# Substitutions in an antibody against the toxin RelE

A lone phenylalanine stood out at the binding site on RelE, the toxin of a bacterial addiction module. Its ring sat on a helix among leucines, tyrosines, lysines and glutamates, a surface that was part oily and part charged. The binder was an antibody Fv. Nothing was assayed: every structure and every effect on binding was a model's prediction.

Target sequence: MKLIFDPRAEKFLDKIRDKERTKVFEYILLFEEYGFELDNRYLKKVTKNIWELRPKNIRLFFIKRATNYLIVHAMYKKSQKITKKTLKLLEKRIKSYL

Starting design: VH: QVQLVESGAEVKKPGSSVKVSCKASGGSFSRYVISWVRQAPGRGLEWMGRFIPRYGTANYAQNFPGRVTITADKSTSTVYMELRSLTSDDTAVYYCARIGIPFVFGVWGQGTMVTVSS VL: AIRMTQSPSTLSASVGDRVTITCRASQTIDNYLAWYQQKPGKAPKLLIYDSSKLHSGVPSRFSGSGSGTEFTLTISSLQPDDFATYYCQQNYDDDDFTFGQGTRLEIK

Predicted starting complex, target first:
Amino acid sequence: MKLIFDPRAEKFLDKIRDKERTKVFEYILLFEEYGFELDNRYLKKVTKNIWELRPKNIRLFFIKRATNYLIVHAMYKKSQKITKKTLKLLEKRIKSYL
Amino acid sequence: QVQLVESGAEVKKPGSSVKVSCKASGGSFSRYVISWVRQAPGRGLEWMGRFIPRYGTANYAQNFPGRVTITADKSTSTVYMELRSLTSDDTAVYYCARIGIPFVFGVWGQGTMVTVSS
Amino acid sequence: AIRMTQSPSTLSASVGDRVTITCRASQTIDNYLAWYQQKPGKAPKLLIYDSSKLHSGVPSRFSGSGSGTEFTLTISSLQPDDFATYYCQQNYDDDDFTFGQGTRLEIK
């Protein structure tokens, strides 16, 4: 399976440090190879339809879309729990792809 | 099935550089993450760094400040490790290995002996 | 860097023996530990990952246990093919993988 980026999530990746970007790409390769067999250090379910990849202090939120997966948002981890603000953003972006 | 084949043994002088190659076959090269690990004679294993051919990026171990460069050539499915400013402490077998999940080394090259002597 | 210390450094045993090799980490690494077997002149071979999970094709006489800072590799009934050097490796810090110094398992 392949992960594809929303342009705004891709723009976030352009701004982070090189070492952080390398870690993000490593985690993308892990998901593309092993999928949902990844344990909660790498991959966590946020809601019924939203998952997050967890490369160190960065979070990549994604959904299933057709035969692929779409990363709708990327951000630095702010707290252990996803904030209401982030959930609203995710829901808004997902709606624009439905 | 992934296979890794390394370049032949080398003898080097102190202060010079060495570049070891690792040719991958069996699978999609763009999906590989390739590490280099060395082993001095009678000693343990030391991770040197890794390279992600798909994205052209590398991470390096802290023990090799500025001495290691890992690159790749997609057209030949080959990863290279260059170690600069050699000393006798760099005499070792140099392995390439594919990182799998969960970041373990499931596939190894045969090893390349590098001897550094005056 | 996370230091990995193995004991014993050398272990003599006979075919049919049960042996245990210990690996200690300088800090907690949860269960993110692997074991490798290496024979002279050959590359290491993955045996166990995630502390206790056997890699494909590894005989069931090999087992691993532990979490946090202390881990063991056990071979329940040594075979001639098992005389080798064994290494542990942490992948908790996946920016700086480190290995134990090795345990050489010799025929008695």

Antibody residues carry HC or LC for the heavy or light chain, and unprefixed residues belong to RelE. Numbering runs sequentially along each chain. Each candidate was made from the best design so far, the incumbent.

## HC tyrosine 55 to leucine

With leucine at this CDR-H2 position, the antibody was predicted to bind much like the starting design, which stayed the incumbent. HC Tyr55 had rested against Phe25. Leucine kept that hydrophobic contact and added Thr22, but HC Thr57 and HC Asn59 lost their hold on Thr22, perhaps cancelling any gain.

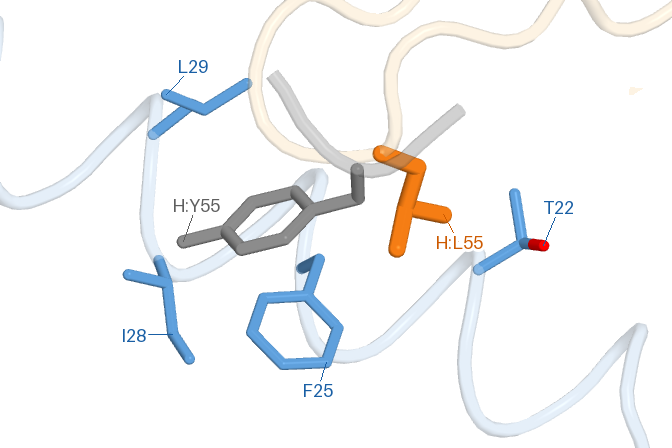
HC tyrosine 55 (gray) to leucine (orange), with RelE's Thr22, Phe25, Ile28 and Leu29 in blue. Throughout, dashed lines are the polar contacts of just the one model drawn; a bond that most other predictions lack is treated as absent in the text.

## HC tyrosine 55 to tryptophan

The predicted verdict on tryptophan was a large setback. Where tyrosine had met Phe25, there was now no reliable bound structure to inspect. The double ring may have been too bulky to lie against the helix.

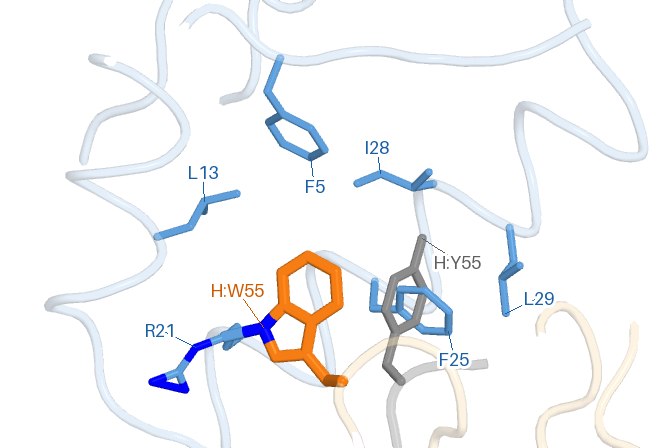
HC tyrosine 55 to tryptophan, with target residues including Arg21, Phe25 and Leu29.

## HC arginine 54 to histidine

With histidine here in CDR-H2, the modelled grip was about the same, and arginine stayed. The salt bridge from HC Arg54 to Glu32 disappeared, histidine found no lasting partner, and HC Asn59 slipped off Thr22. That bridge apparently added little net strength.

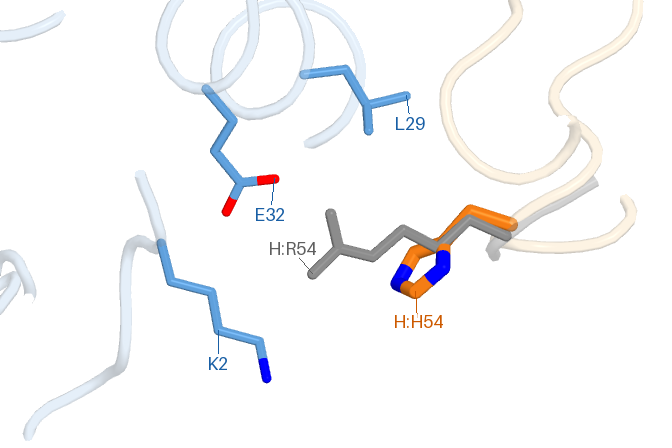
HC arginine 54 to histidine, near Lys2, Leu29 and Glu32.

## HC proline 102 to serine

For the serine variant in CDR-H3, predicted binding strength grew, making it the incumbent. Proline had leaned on Tyr42, whereas serine only grazed Arg41 and Tyr42. The gains lay elsewhere: HC Phe103 reached Glu26, and LC Asp95 formed a salt bridge with Lys19. Removing proline's backbone constraint may have let the loop settle better.

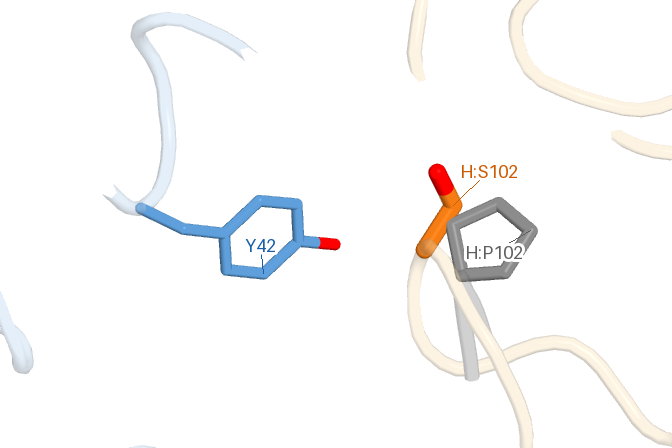
HC proline 102 to serine, beside Tyr42.

## HC serine 102 to tyrosine

Computed binding with tyrosine was essentially unaltered, so serine stayed. Tyrosine pressed against Arg41 and Tyr42 and made a backbone hydrogen bond to Tyr42, while HC Thr57 gained contact with Phe25. In an apparently even trade, HC Arg31 lost its salt bridge to Glu33, HC Ile101 its backbone hydrogen bond to Tyr34, and HC Phe103 its contact with Glu26.

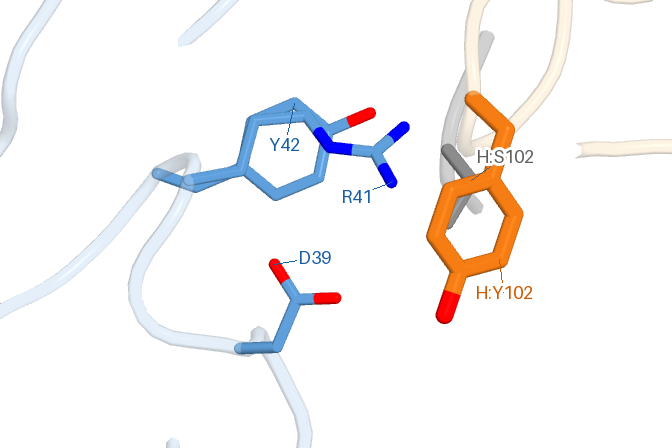
HC serine 102 to tyrosine, with Asp39, Arg41 and Tyr42.

## HC serine 102 to phenylalanine

As for phenylalanine, the antibody was predicted to bind far more loosely. Serine's light touch on Arg41 and Tyr42 gave way to a complex that could not be placed with confidence. Size alone was an unlikely cause, since tyrosine had been tolerated. A hydroxyl, shared by serine and tyrosine, may have suited the charged surroundings.

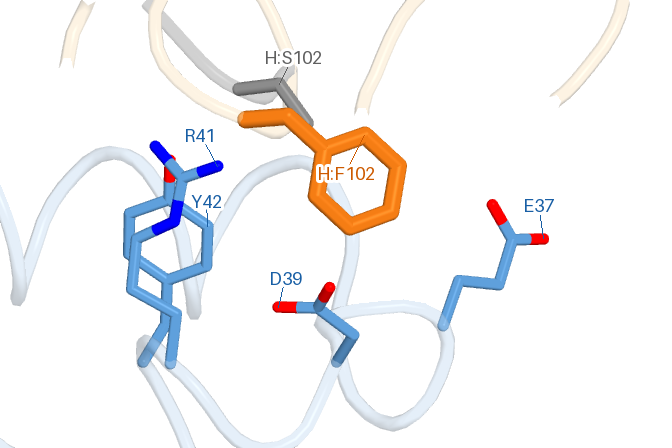
HC serine 102 to phenylalanine, with Glu37, Asp39, Arg41 and Tyr42.

## HC arginine 50 to tyrosine

Tyrosine at this CDR-H2 position amounted to a neutral change in the prediction and was not kept. HC Arg50 had formed a salt bridge with Glu26 but sat near the similarly positive Lys23. Tyrosine hydrogen-bonded to both and lay against Thr22 and Glu26, while LC Asp95 lost its bridge to Lys19. Less repulsion and new hydrogen bonds plausibly offset the lost charge pairs.

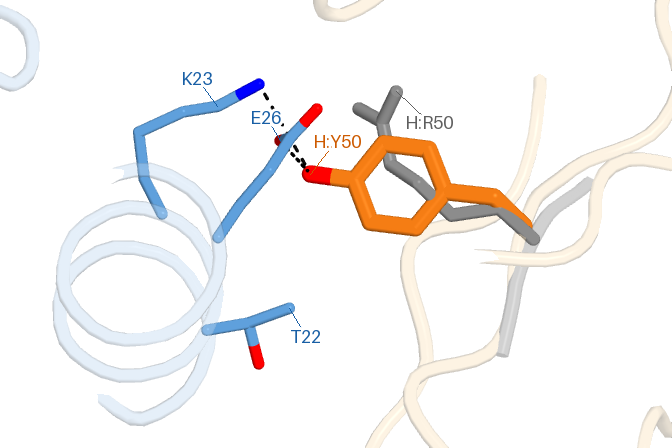
HC arginine 50 to tyrosine, with Thr22, Lys23 and Glu26.

## HC isoleucine 52 to histidine

With histidine at this CDR-H2 position, the antibody was expected to grip far worse. Isoleucine had nestled against Phe25 and Glu26, but histidine yielded no trustworthy bound arrangement. A flat, polar ring was probably a poor replacement for an aliphatic chain.

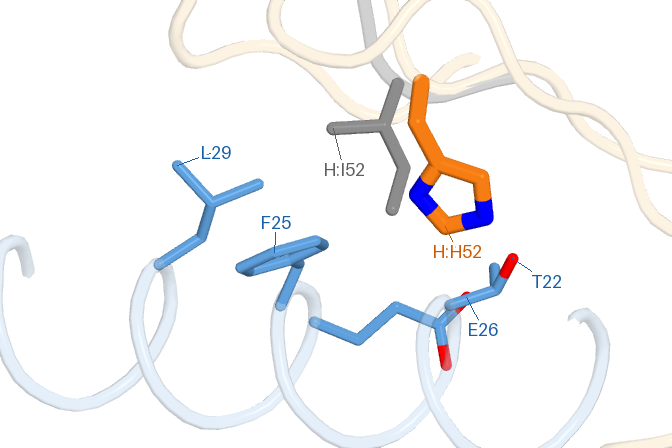
HC isoleucine 52 to histidine, with Thr22, Phe25, Glu26 and Leu29.

## HC isoleucine 52 to leucine

For the leucine variant, computed binding strength grew sharply, and it became the incumbent. Leucine kept isoleucine's contacts with Phe25 and Glu26 and added Thr22 and Leu29, although LC Asp95 lost its bridge to Lys19. The two side chains are isomers, so shape was the likely difference: branching farther from the backbone seemed to spread leucine across successive turns of the helix.

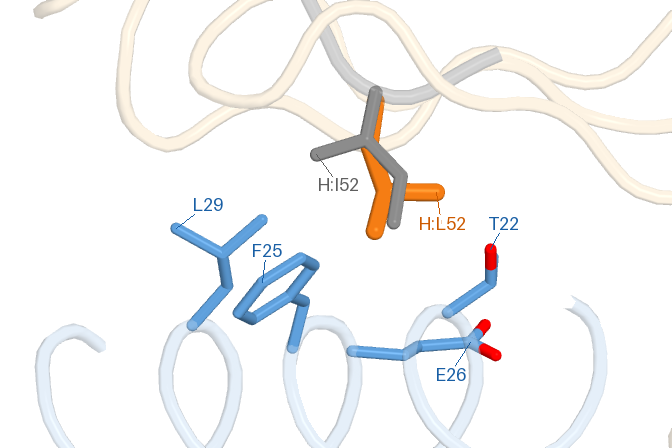
HC isoleucine 52 to leucine, with Thr22, Phe25, Glu26 and Leu29.

## HC arginine 31 to lysine

The calculation for lysine in CDR-H1 showed roughly unaltered binding, and arginine stayed. HC Arg31 had lain against Glu32, hydrogen-bonded to its backbone and formed a salt bridge with Glu33. Lysine merely brushed Leu29 and Glu33. A new backbone hydrogen bond between HC Ser102 and Tyr42 may have compensated.

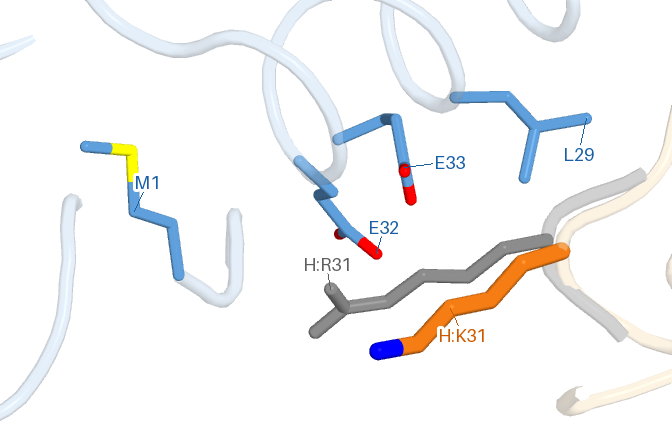
HC arginine 31 to lysine, with Met1, Leu29, Glu32 and Glu33.

## HC isoleucine 99 to leucine

Carrying leucine at this CDR-H3 position, the candidate was predicted to bind much like the incumbent, which stood. A faint contact with Glu26 became a faint contact with Tyr34, so neither isomer engaged RelE closely.

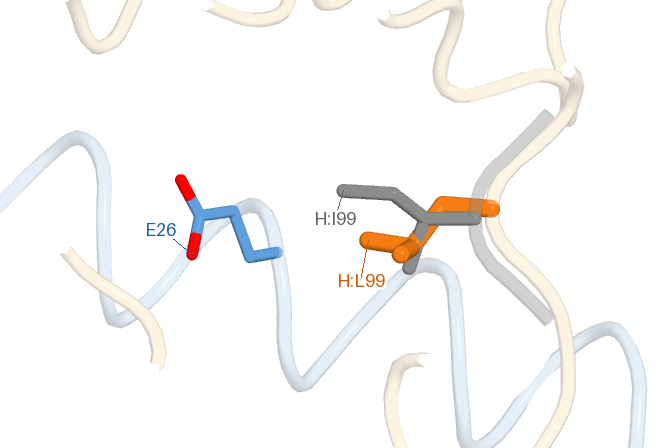
HC isoleucine 99 to leucine, with Glu26.

## LC tyrosine 92 to aspartate

The modelled result for aspartate in CDR-L3 was a neutral change, and tyrosine stayed. LC Tyr92 had only skimmed Arg41, while aspartate made a backbone hydrogen bond to it, with no salt bridge despite their opposite charges. Elsewhere, HC Arg31 stopped resting against Glu32.

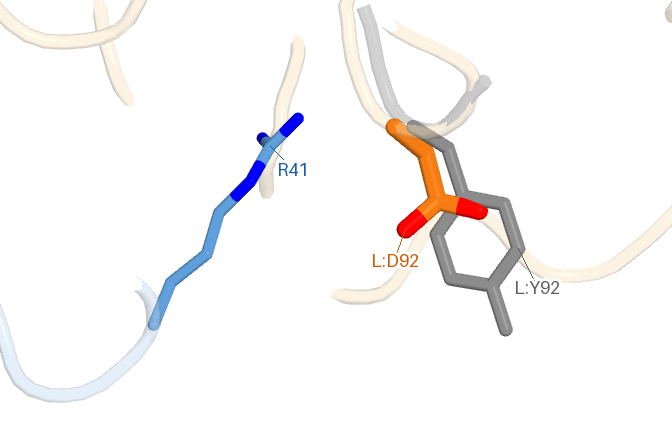
LC tyrosine 92 to aspartate, beside Arg41.

## HC leucine 52 to phenylalanine

With phenylalanine, the predicted grip was far worse. Leucine had fitted among Thr22, Phe25, Glu26 and Leu29, but this candidate gave no dependable complex. Together with histidine, it suggested that rigid rings fitted poorly here, whether polar or oily.

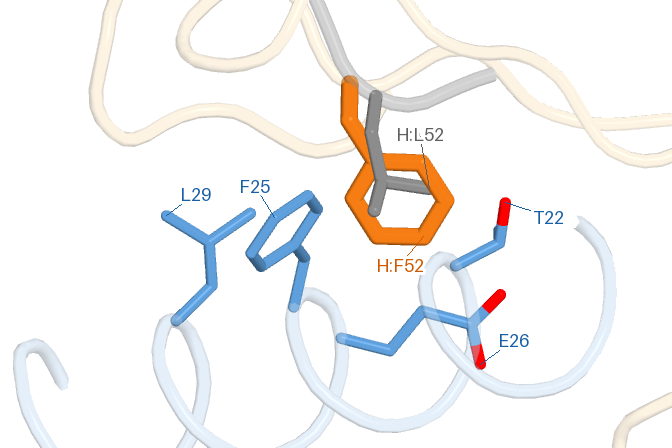
HC leucine 52 to phenylalanine, with Thr22, Phe25, Glu26 and Leu29.

## HC leucine 52 to methionine

For the methionine variant, predicted binding strength held steady, and leucine stayed. Methionine covered the same residues, supporting the idea that this spot suited a nonpolar chain unbranched near the backbone. Contacts from HC Arg31 to Glu32 and HC Arg50 to Glu26 loosened, and HC Thr57 lost its hydrogen bond to Thr22, all at little apparent cost.

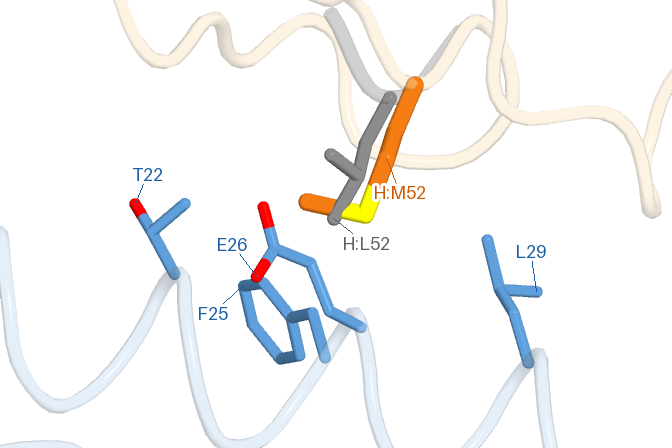
HC leucine 52 to methionine, with Thr22, Phe25, Glu26 and Leu29.

## HC tyrosine 55 to methionine

Computed binding with methionine here was much weaker. In the incumbent, HC Tyr55 covered Phe25 and Leu29, whereas methionine lay against Arg21 and Phe25. HC Arg54 gained contact with Phe25, but HC Arg31 eased off Glu32 and HC Thr57 off Thr22. The flexible chain may have braced the loop less well than tyrosine or leucine, though leucine was tried in an earlier design.

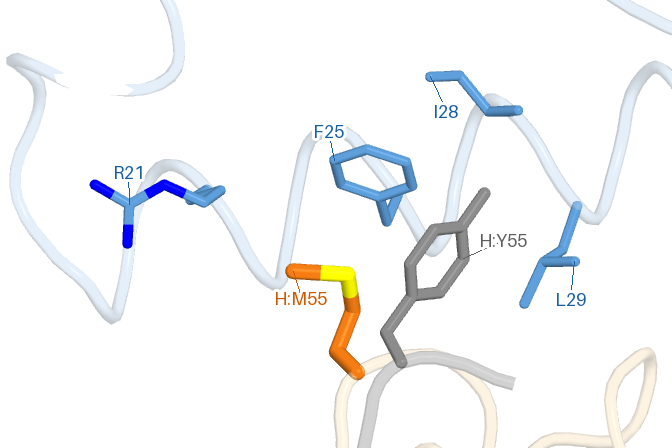
HC tyrosine 55 to methionine, with Arg21, Phe25, Ile28 and Leu29.

## HC isoleucine 99 to valine

As for valine, the antibody was predicted to bind more tightly, and it became the incumbent. Isoleucine had grazed Glu26, and the smaller valine just grazed Tyr34. HC Leu52 lost contact with Thr22, and LC Asp95 came near the similarly negative Glu26. These contacts did not explain the gain.

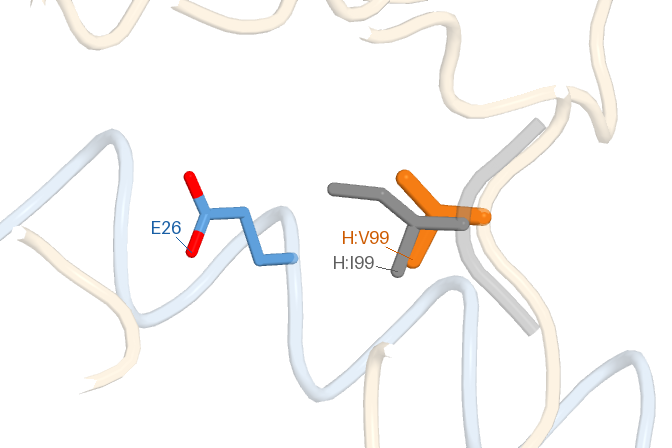
HC isoleucine 99 to valine, with Glu26.

## The substitutions together

The best design combined HC proline 102 to serine, HC isoleucine 52 to leucine and HC isoleucine 99 to valine. It was predicted to bind far better than the start, with a confidently modelled interface.

Final design: VH: QVQLVESGAEVKKPGSSVKVSCKASGGSFSRYVISWVRQAPGRGLEWMGRFLPRYGTANYAQNFPGRVTITADKSTSTVYMELRSLTSDDTAVYYCARVGISFVFGVWGQGTMVTVSS VL: AIRMTQSPSTLSASVGDRVTITCRASQTIDNYLAWYQQKPGKAPKLLIYDSSKLHSGVPSRFSGSGSGTEFTLTISSLQPDDFATYYCQQNYDDDDFTFGQGTRLEIK

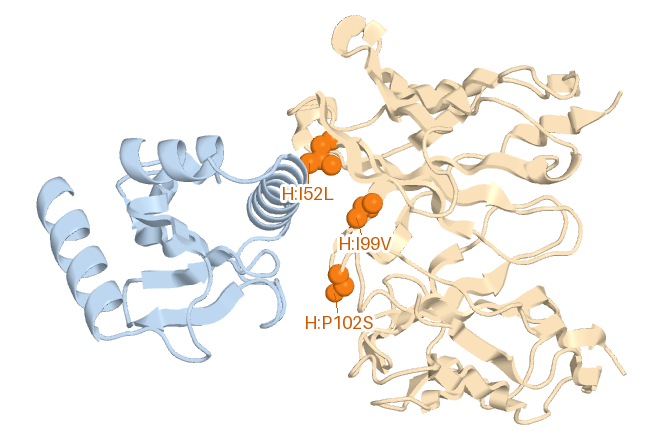
The whole final complex, with RelE pale blue, the antibody pale orange and the side chains that differ from the start as orange spheres.

## What RelE wanted from a binder

The predictions favored well-shaped hydrophobic cover for Phe25 and Leu29: leucine or methionine at HC 52, and tyrosine at HC 55, where leucine was also tolerated in the starting design. In CDR-H3 they favored valine at HC 99 and serine or tyrosine at HC 102. Nearby, HC Ile101 met Tyr34, and HC Phe103 lay against Glu26, Tyr27, Leu30 and Tyr42, though neither position was varied.

Charge pairs surrounded this core. LC Asp94 and LC Asp95 met Lys23 and Lys56, while HC arginines met Glu26, Glu32 and Glu33. Those at HC 31, 50 and 54 each accepted a replacement with little predicted effect. The substitutions to avoid, by these predictions, were histidine or phenylalanine at HC 52, tryptophan or methionine at HC 55, and phenylalanine at HC 102.